A phenylalanine in a loop, close to a glutamate on the neighbouring strand, marks the binding site on the CpXC protein from Pseudobutyrivibrio. The binder is a 63-residue miniprotein with two helices and a long tail.

Target sequence: MGLFDTFWGDFRCQNCGEVFRFEEQTKEYERSLNNYNIGDYVDKGDKNYFFDFVQECPKCKANNDISVAIRRGQYVGVYPSKEARNINILELDNISEKTEEKGDKMMKQRLGEFLNMTTADDHFFINVQKKREQIYFGYNNEMPEEIKEKYYIDGIYLDFASEALGIEVSDKAGE

Starting binder: MKLTKEERRRKRMERLAKIAIALVLKYKLERGRINERTYRRLYREYVEHPERIYKYFYYRIPQ

All structures and outcomes here are computed predictions, and none has been confirmed by experiment. Edits are always in the binder, and each mutant is compared with the parent sequence, the best design up to that point.

Binder R33, in the loop between the helices, has no lasting target contact. How does R33->M stack up against the parent sequence on predicted binding? Ahead of it, so this mutant becomes the parent. M33 makes no lasting contact either, while the binder repositions and its E30 leaves target M117. The contacts do not explain the gain.

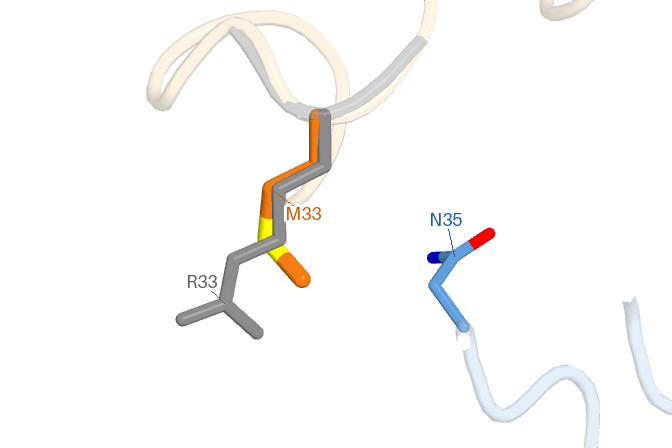
R33->M near target N35, with the old side chain in gray, the new one in orange and target residues in blue. Dashes in these pictures mark polar contacts in a single prediction; the discussion ignores those that don't recur across predictions.

In the first helix, R12 forms a salt bridge with target E163, and K26 lies against target M117 and hydrogen-bonds to its backbone. Is the effect of R12->L with K26->E on predicted affinity positive, negative, or null? About null, and the parent stays. The binder shifts and both polar links go, but L12 still touches E163 and E26 still touches M117. Those links may be dispensable.

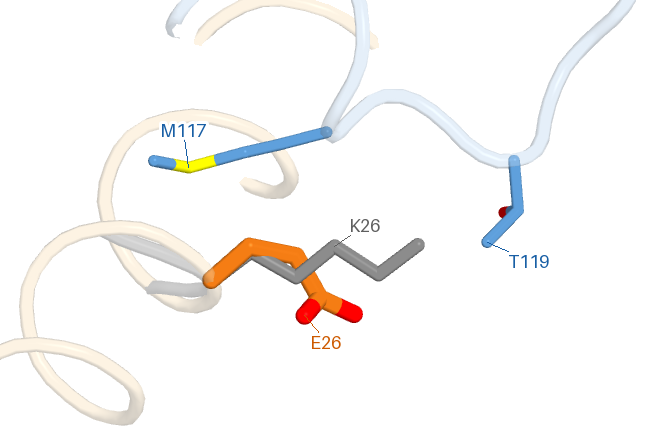
K26->E with target M117 and T119.

T38 in the second helix makes no steady contact, while F57 in the tail rests on target I156 and Y157. Would T38->V with F57->H disrupt modelled binding? Yes, it weakens. H57 only grazes those residues and target V78, and V38 brushes target T99. The binder moves, gaining salt bridges to target E91 and D93, but its Y58 loses target E168. A smaller, more polar ring may hold the tail less well, though neither edit is tested alone.

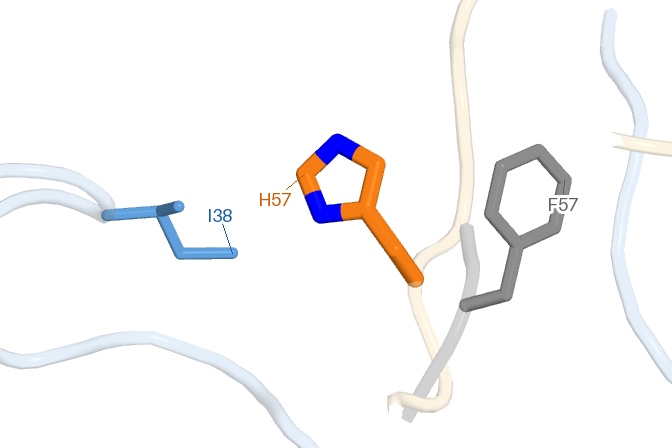
F57->H with target I38.

I19 in the first helix touches target F124, and Y59 in the tail pairs its backbone with that of target I156. Are I19->L and Y59->H a help, a hindrance, or neither for predicted binding? A hindrance. Both contacts survive as the binder shifts, so they leave the loss unexplained.

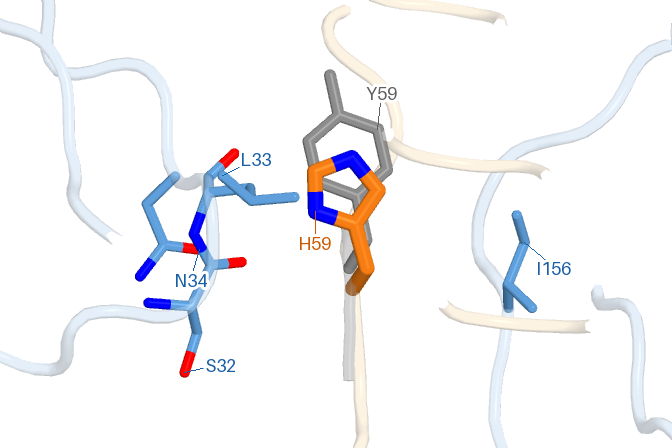
Y59->H with target S32, L33, N34 and I156.

Tail residue I61 sits against target I153 and D154, with a backbone hydrogen bond to D154. Where does I61->Q stand against the parent sequence in predicted binding? Behind it. Q61 keeps D154 and its backbone bond but trades I153 for target K108. The binder shifts, its M13 gaining target L158 and its Y27 losing target F114. The likely cause is a polar amide in a spot that prefers a hydrophobic side chain.

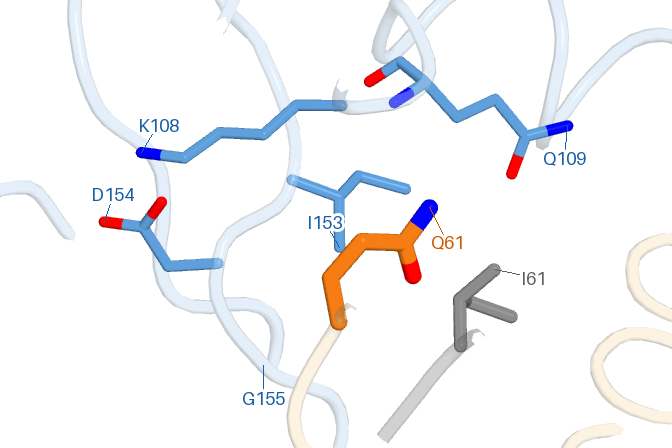
I61->Q with target K108, Q109, I153, D154 and G155.

R41 in the second helix has no stable target partner. Does R41->W have a positive, negative, or null effect on computed affinity? Essentially null, so it is dropped. W41 finds no partner either, which probably explains the indifference. With some repositioning, binder E30 regains target M117 and binder R31 leaves target M106.

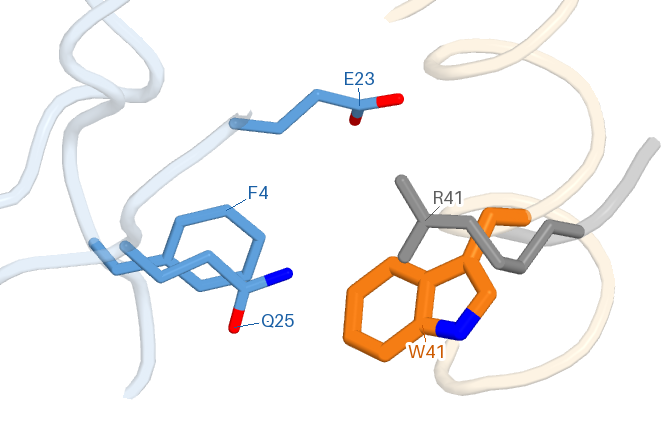
R41->W with target F4, E23 and Q25.

K26 in the first helix touches target M117 and donates a hydrogen bond to its backbone. Would K26->D disrupt predicted binding? Yes, it suffers. The binder shifts, and D26 touches M117 without the hydrogen bond. Glutamate lost that bond too and was tolerated alongside R12->L, so aspartate's shorter reach or poorer fit in a helix may matter more than its charge.

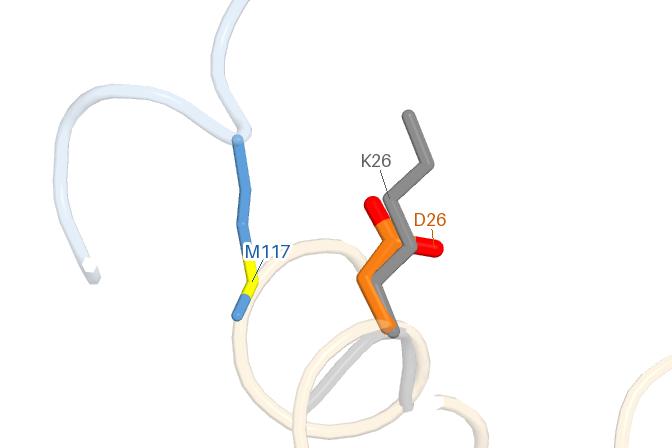
K26->D with target M117.

L23, also in the first helix, nestles against target F114, M117 and T118. What is the verdict on L23->I for modelled binding: help, hindrance, or neither? Neither, really, and leucine stays. I23 keeps F114 and T118 but loses M117, while binder R31 gains a hydrogen bond to target Q109 and binder Y59 reaches target N34. Either hydrophobic isomer seems to serve.

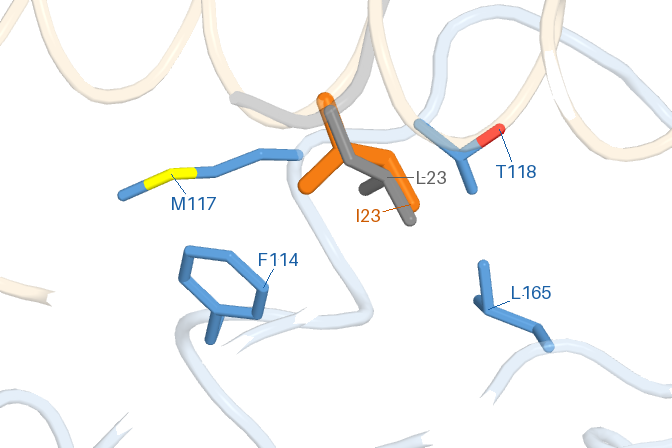
L23->I with target F114, M117, T118 and L165.

A17 in the first helix just brushes target L158, and I53 in the tail has no steady contact. How does the mutant with A17->R and I53->F compare with the parent on predicted binding? Roughly level, so neither edit is kept. R17 lies against L158, and F53 stays unengaged. Binder E30 reaches target M117, while binder F57 swaps target Y157 for a backbone bond to L158. These exchanges may simply balance.

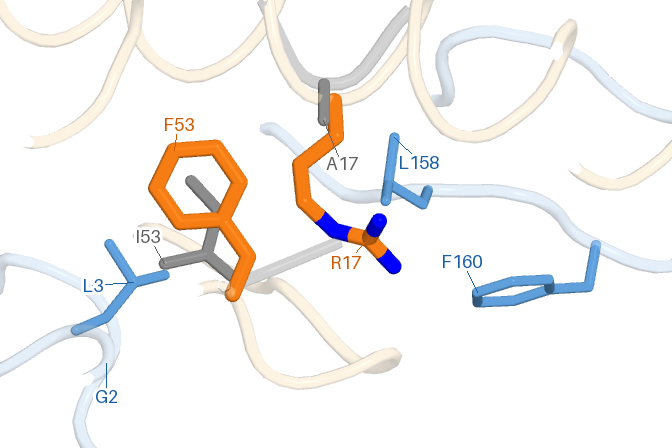
I53->F and A17->R with target G2, L3, L158 and F160.

In the first helix, R15 hydrogen-bonds to the backbone of target H123, and Y27 covers target Q109, F114 and M117. Is the predicted effect of R15->K with Y27->R on affinity positive, negative, or null? Strongly negative. The binder moves, and K15 holds no steady contact. R27 hydrogen-bonds to Q109 and touches M117 but abandons F114. Losing the ring over this hydrophobic patch, the H123 bond, or both could be responsible.

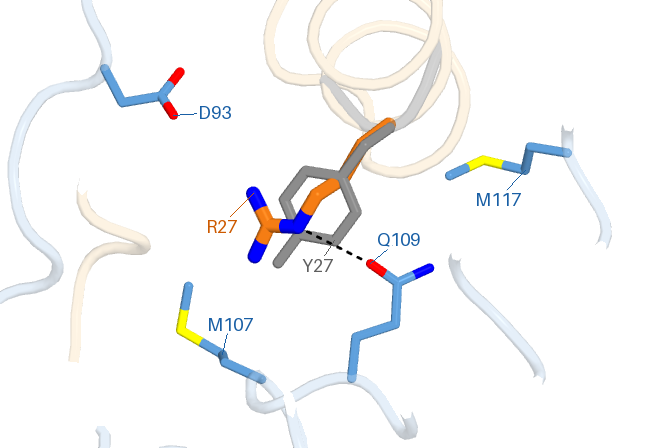
Y27->R with target D93, M107, Q109 and M117.

Q63, at the tip of the tail, only skims target K108 and D154. Would Q63->D disrupt computed binding? No, it looks about the same, and the parent is retained. The binder shifts and D63 forms a salt bridge with K108, but a charge pair at a chain end probably adds little when water competes for both partners.

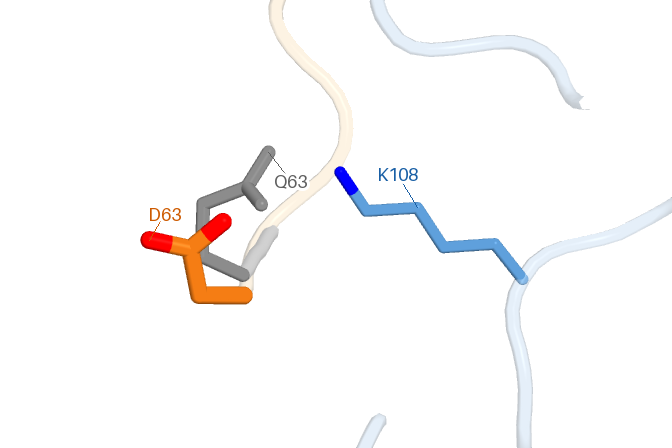
Q63->D with target K108.

R31, at the end of the first helix, touches target M106 and hydrogen-bonds to the backbone of target M107, while I61 in the tail meets target I153 and D154. Do R31->K and I61->F help predicted binding, hinder it, or neither? They help, and both join the parent sequence. K31 hydrogen-bonds to target Q109 instead. F61 keeps the old contacts and adds target F114, G155 and I156. Elsewhere, binder E30 meets target M117 and binder M33 meets target N35. A broad ring spanning the target's helix and strand is a plausible cause, consistent with the glutamine result, but the edits share the credit.

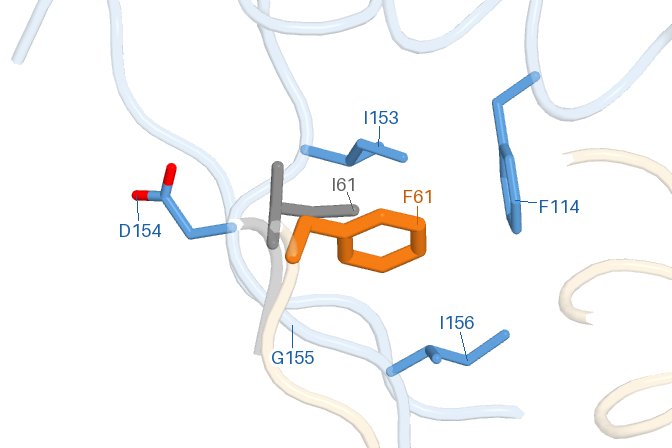
I61->F with target F114, I153, D154, G155 and I156.

Y27 in the first helix lies over target Q109, F114 and M117, and Y54 in the tail lightly touches target L158. How do Y27->F and Y54->A stack up against the parent in modelled binding? About even, so the parent stands. F27 keeps the same partners, and A54 still grazes L158. Apparently neither the hydroxyl at 27 nor the ring at 54 is needed.

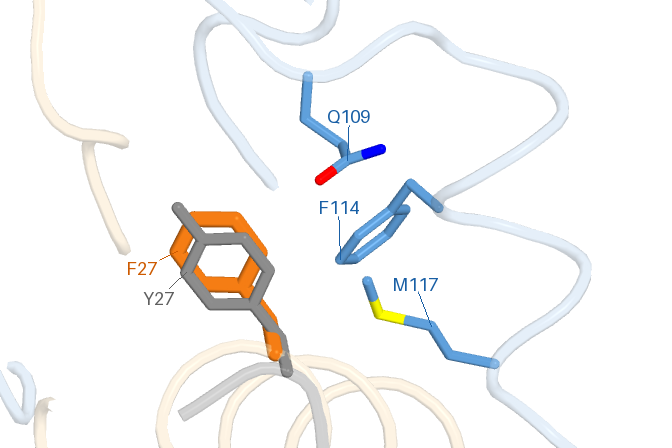
Y27->F with target Q109, F114 and M117.

Y27 shares target M117 with binder E30, a helical turn away, and also touches target Q109 and F114. Is the effect of Y27->H with E30->D on predicted affinity positive, negative, or null? Negative. H27 hydrogen-bonds to Q109 and keeps F114 but loses M117, which D30 still touches. The binder shifts, and its K31, M33 and L42 lose target Q109, N35 and F4, respectively. Like arginine, histidine covers only part of the patch, suggesting a need for a larger hydrophobic ring, though E30->D may contribute.

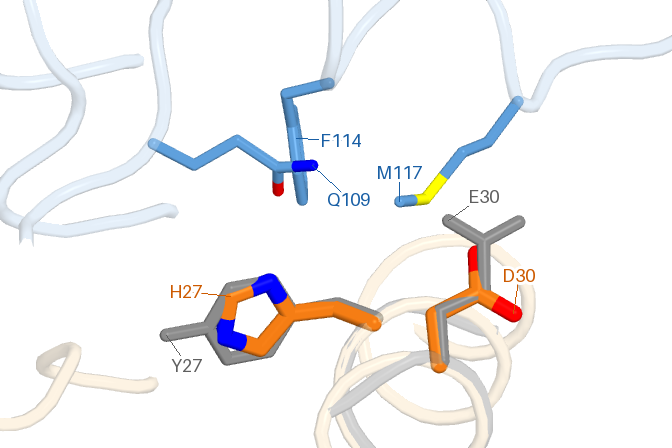
Y27->H and E30->D with target Q109, F114 and M117.

R9 in the first helix forms a salt bridge with target E163 and a hydrogen bond to the backbone of target F160, which K55 in the tail just skims. Would R9->D with K55->L disrupt predicted binding? Yes, it declines. L55 settles against F160, but D9 loses both links and puts a negative charge near E163. Binder M33 also leaves target N35. Repulsion and the lost bonds are the likeliest explanation.

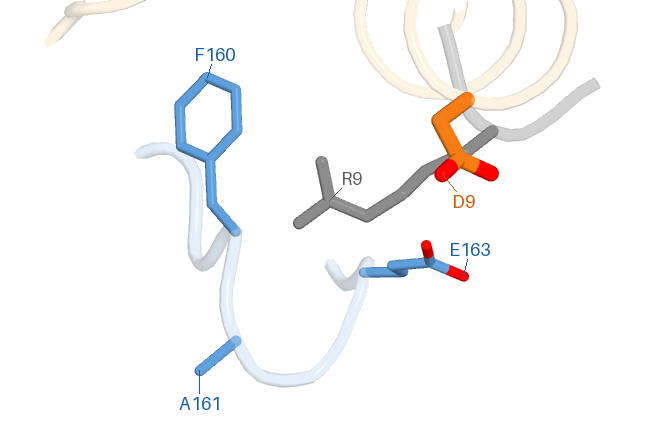
R9->D with target F160, A161 and E163.

R9 holds target F160 and E163, and farther along the same helix, A20 touches target I156. Are R9->K and A20->M a help, a hindrance, or neither for computed binding? A help, and both are carried forward. K9 lacks the salt bridge but keeps the backbone hydrogen bond and lies against F160 and E163. M20 reaches target I156, Y157, L158 and L165. Methionine probably fills hydrophobic space that alanine left open, although no mutant separates the edits.

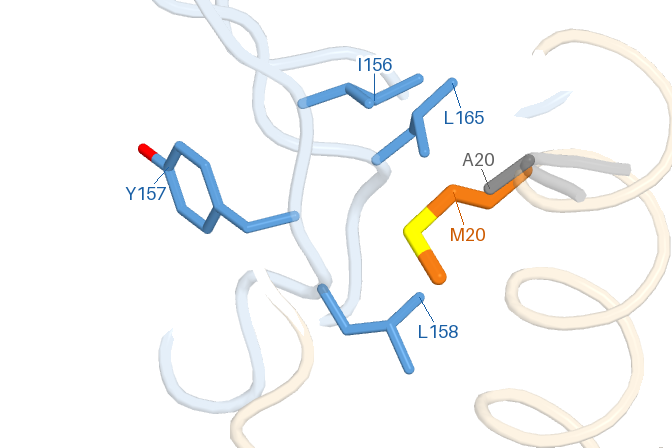
A20->M with target I156, Y157, L158 and L165.

E30 in the first helix touches target M117, and M33 in the following loop now rests on target M106. How do E30->K and M33->R compare with the parent sequence on predicted binding? They fall behind it. K30 only grazes M117, and R33 brushes target E101. As the binder moves, its K26 regains the M117 backbone bond, but its K31 loses target Q109 and its F57 loses target L3 and S32. This agrees with the earlier preference for methionine over arginine at 33, though E30->K may share the blame.

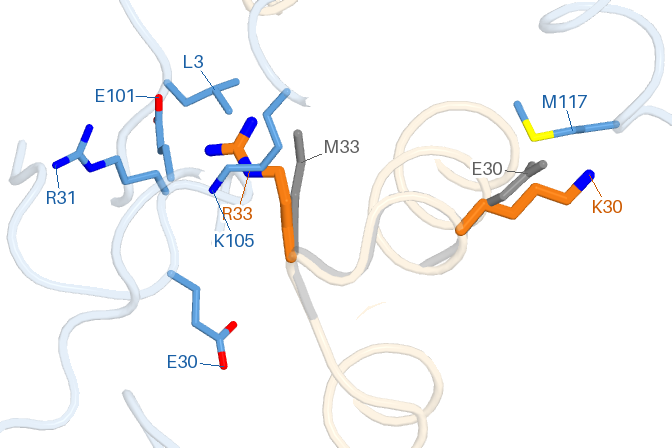
M33->R and E30->K with target L3, E30, R31, E101, K105 and M117.

The best design combines R9->K, A20->M, R31->K, R33->M and I61->F. It is predicted to bind far better than the starting binder, and its interface is modelled with confidence.

Final binder: MKLTKEERKRKRMERLAKIMIALVLKYKLEKGMINERTYRRLYREYVEHPERIYKYFYYRFPQ

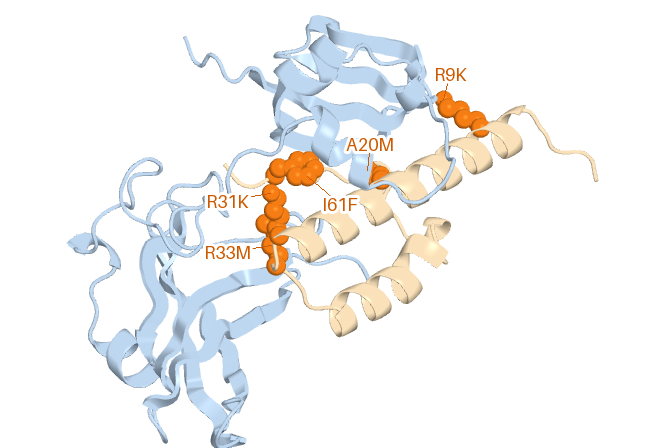
The whole final complex, with the target in pale blue, the binder in pale orange and the side chains that differ from the start as orange spheres.

The predictions favor a binder whose first helix and tail together cover the hydrophobic surface around target F114, M117 and I156. On the helix, they favor methionine at 20, leucine or isoleucine at 23, and tyrosine or phenylalanine at 27. A positive side chain at 9 suits target F160 and E163, while R15 and K31 supply hydrogen bonds to target H123 and Q109. Methionine is preferred to arginine at 33. In the tail, they favor aromatic rings at 57, 59 and 61, with backbone pairing to target I156 and D154. Several of these preferences rest on paired edits and remain tentative.

The predictions argue against glutamine at 61 and aspartate at 26 and, less certainly, against an acid at 9, arginine at 27, or histidine at 27, 57 or 59. They offer little reward for extra bulk at 41 or 53, or for a salt bridge at the tip of the tail.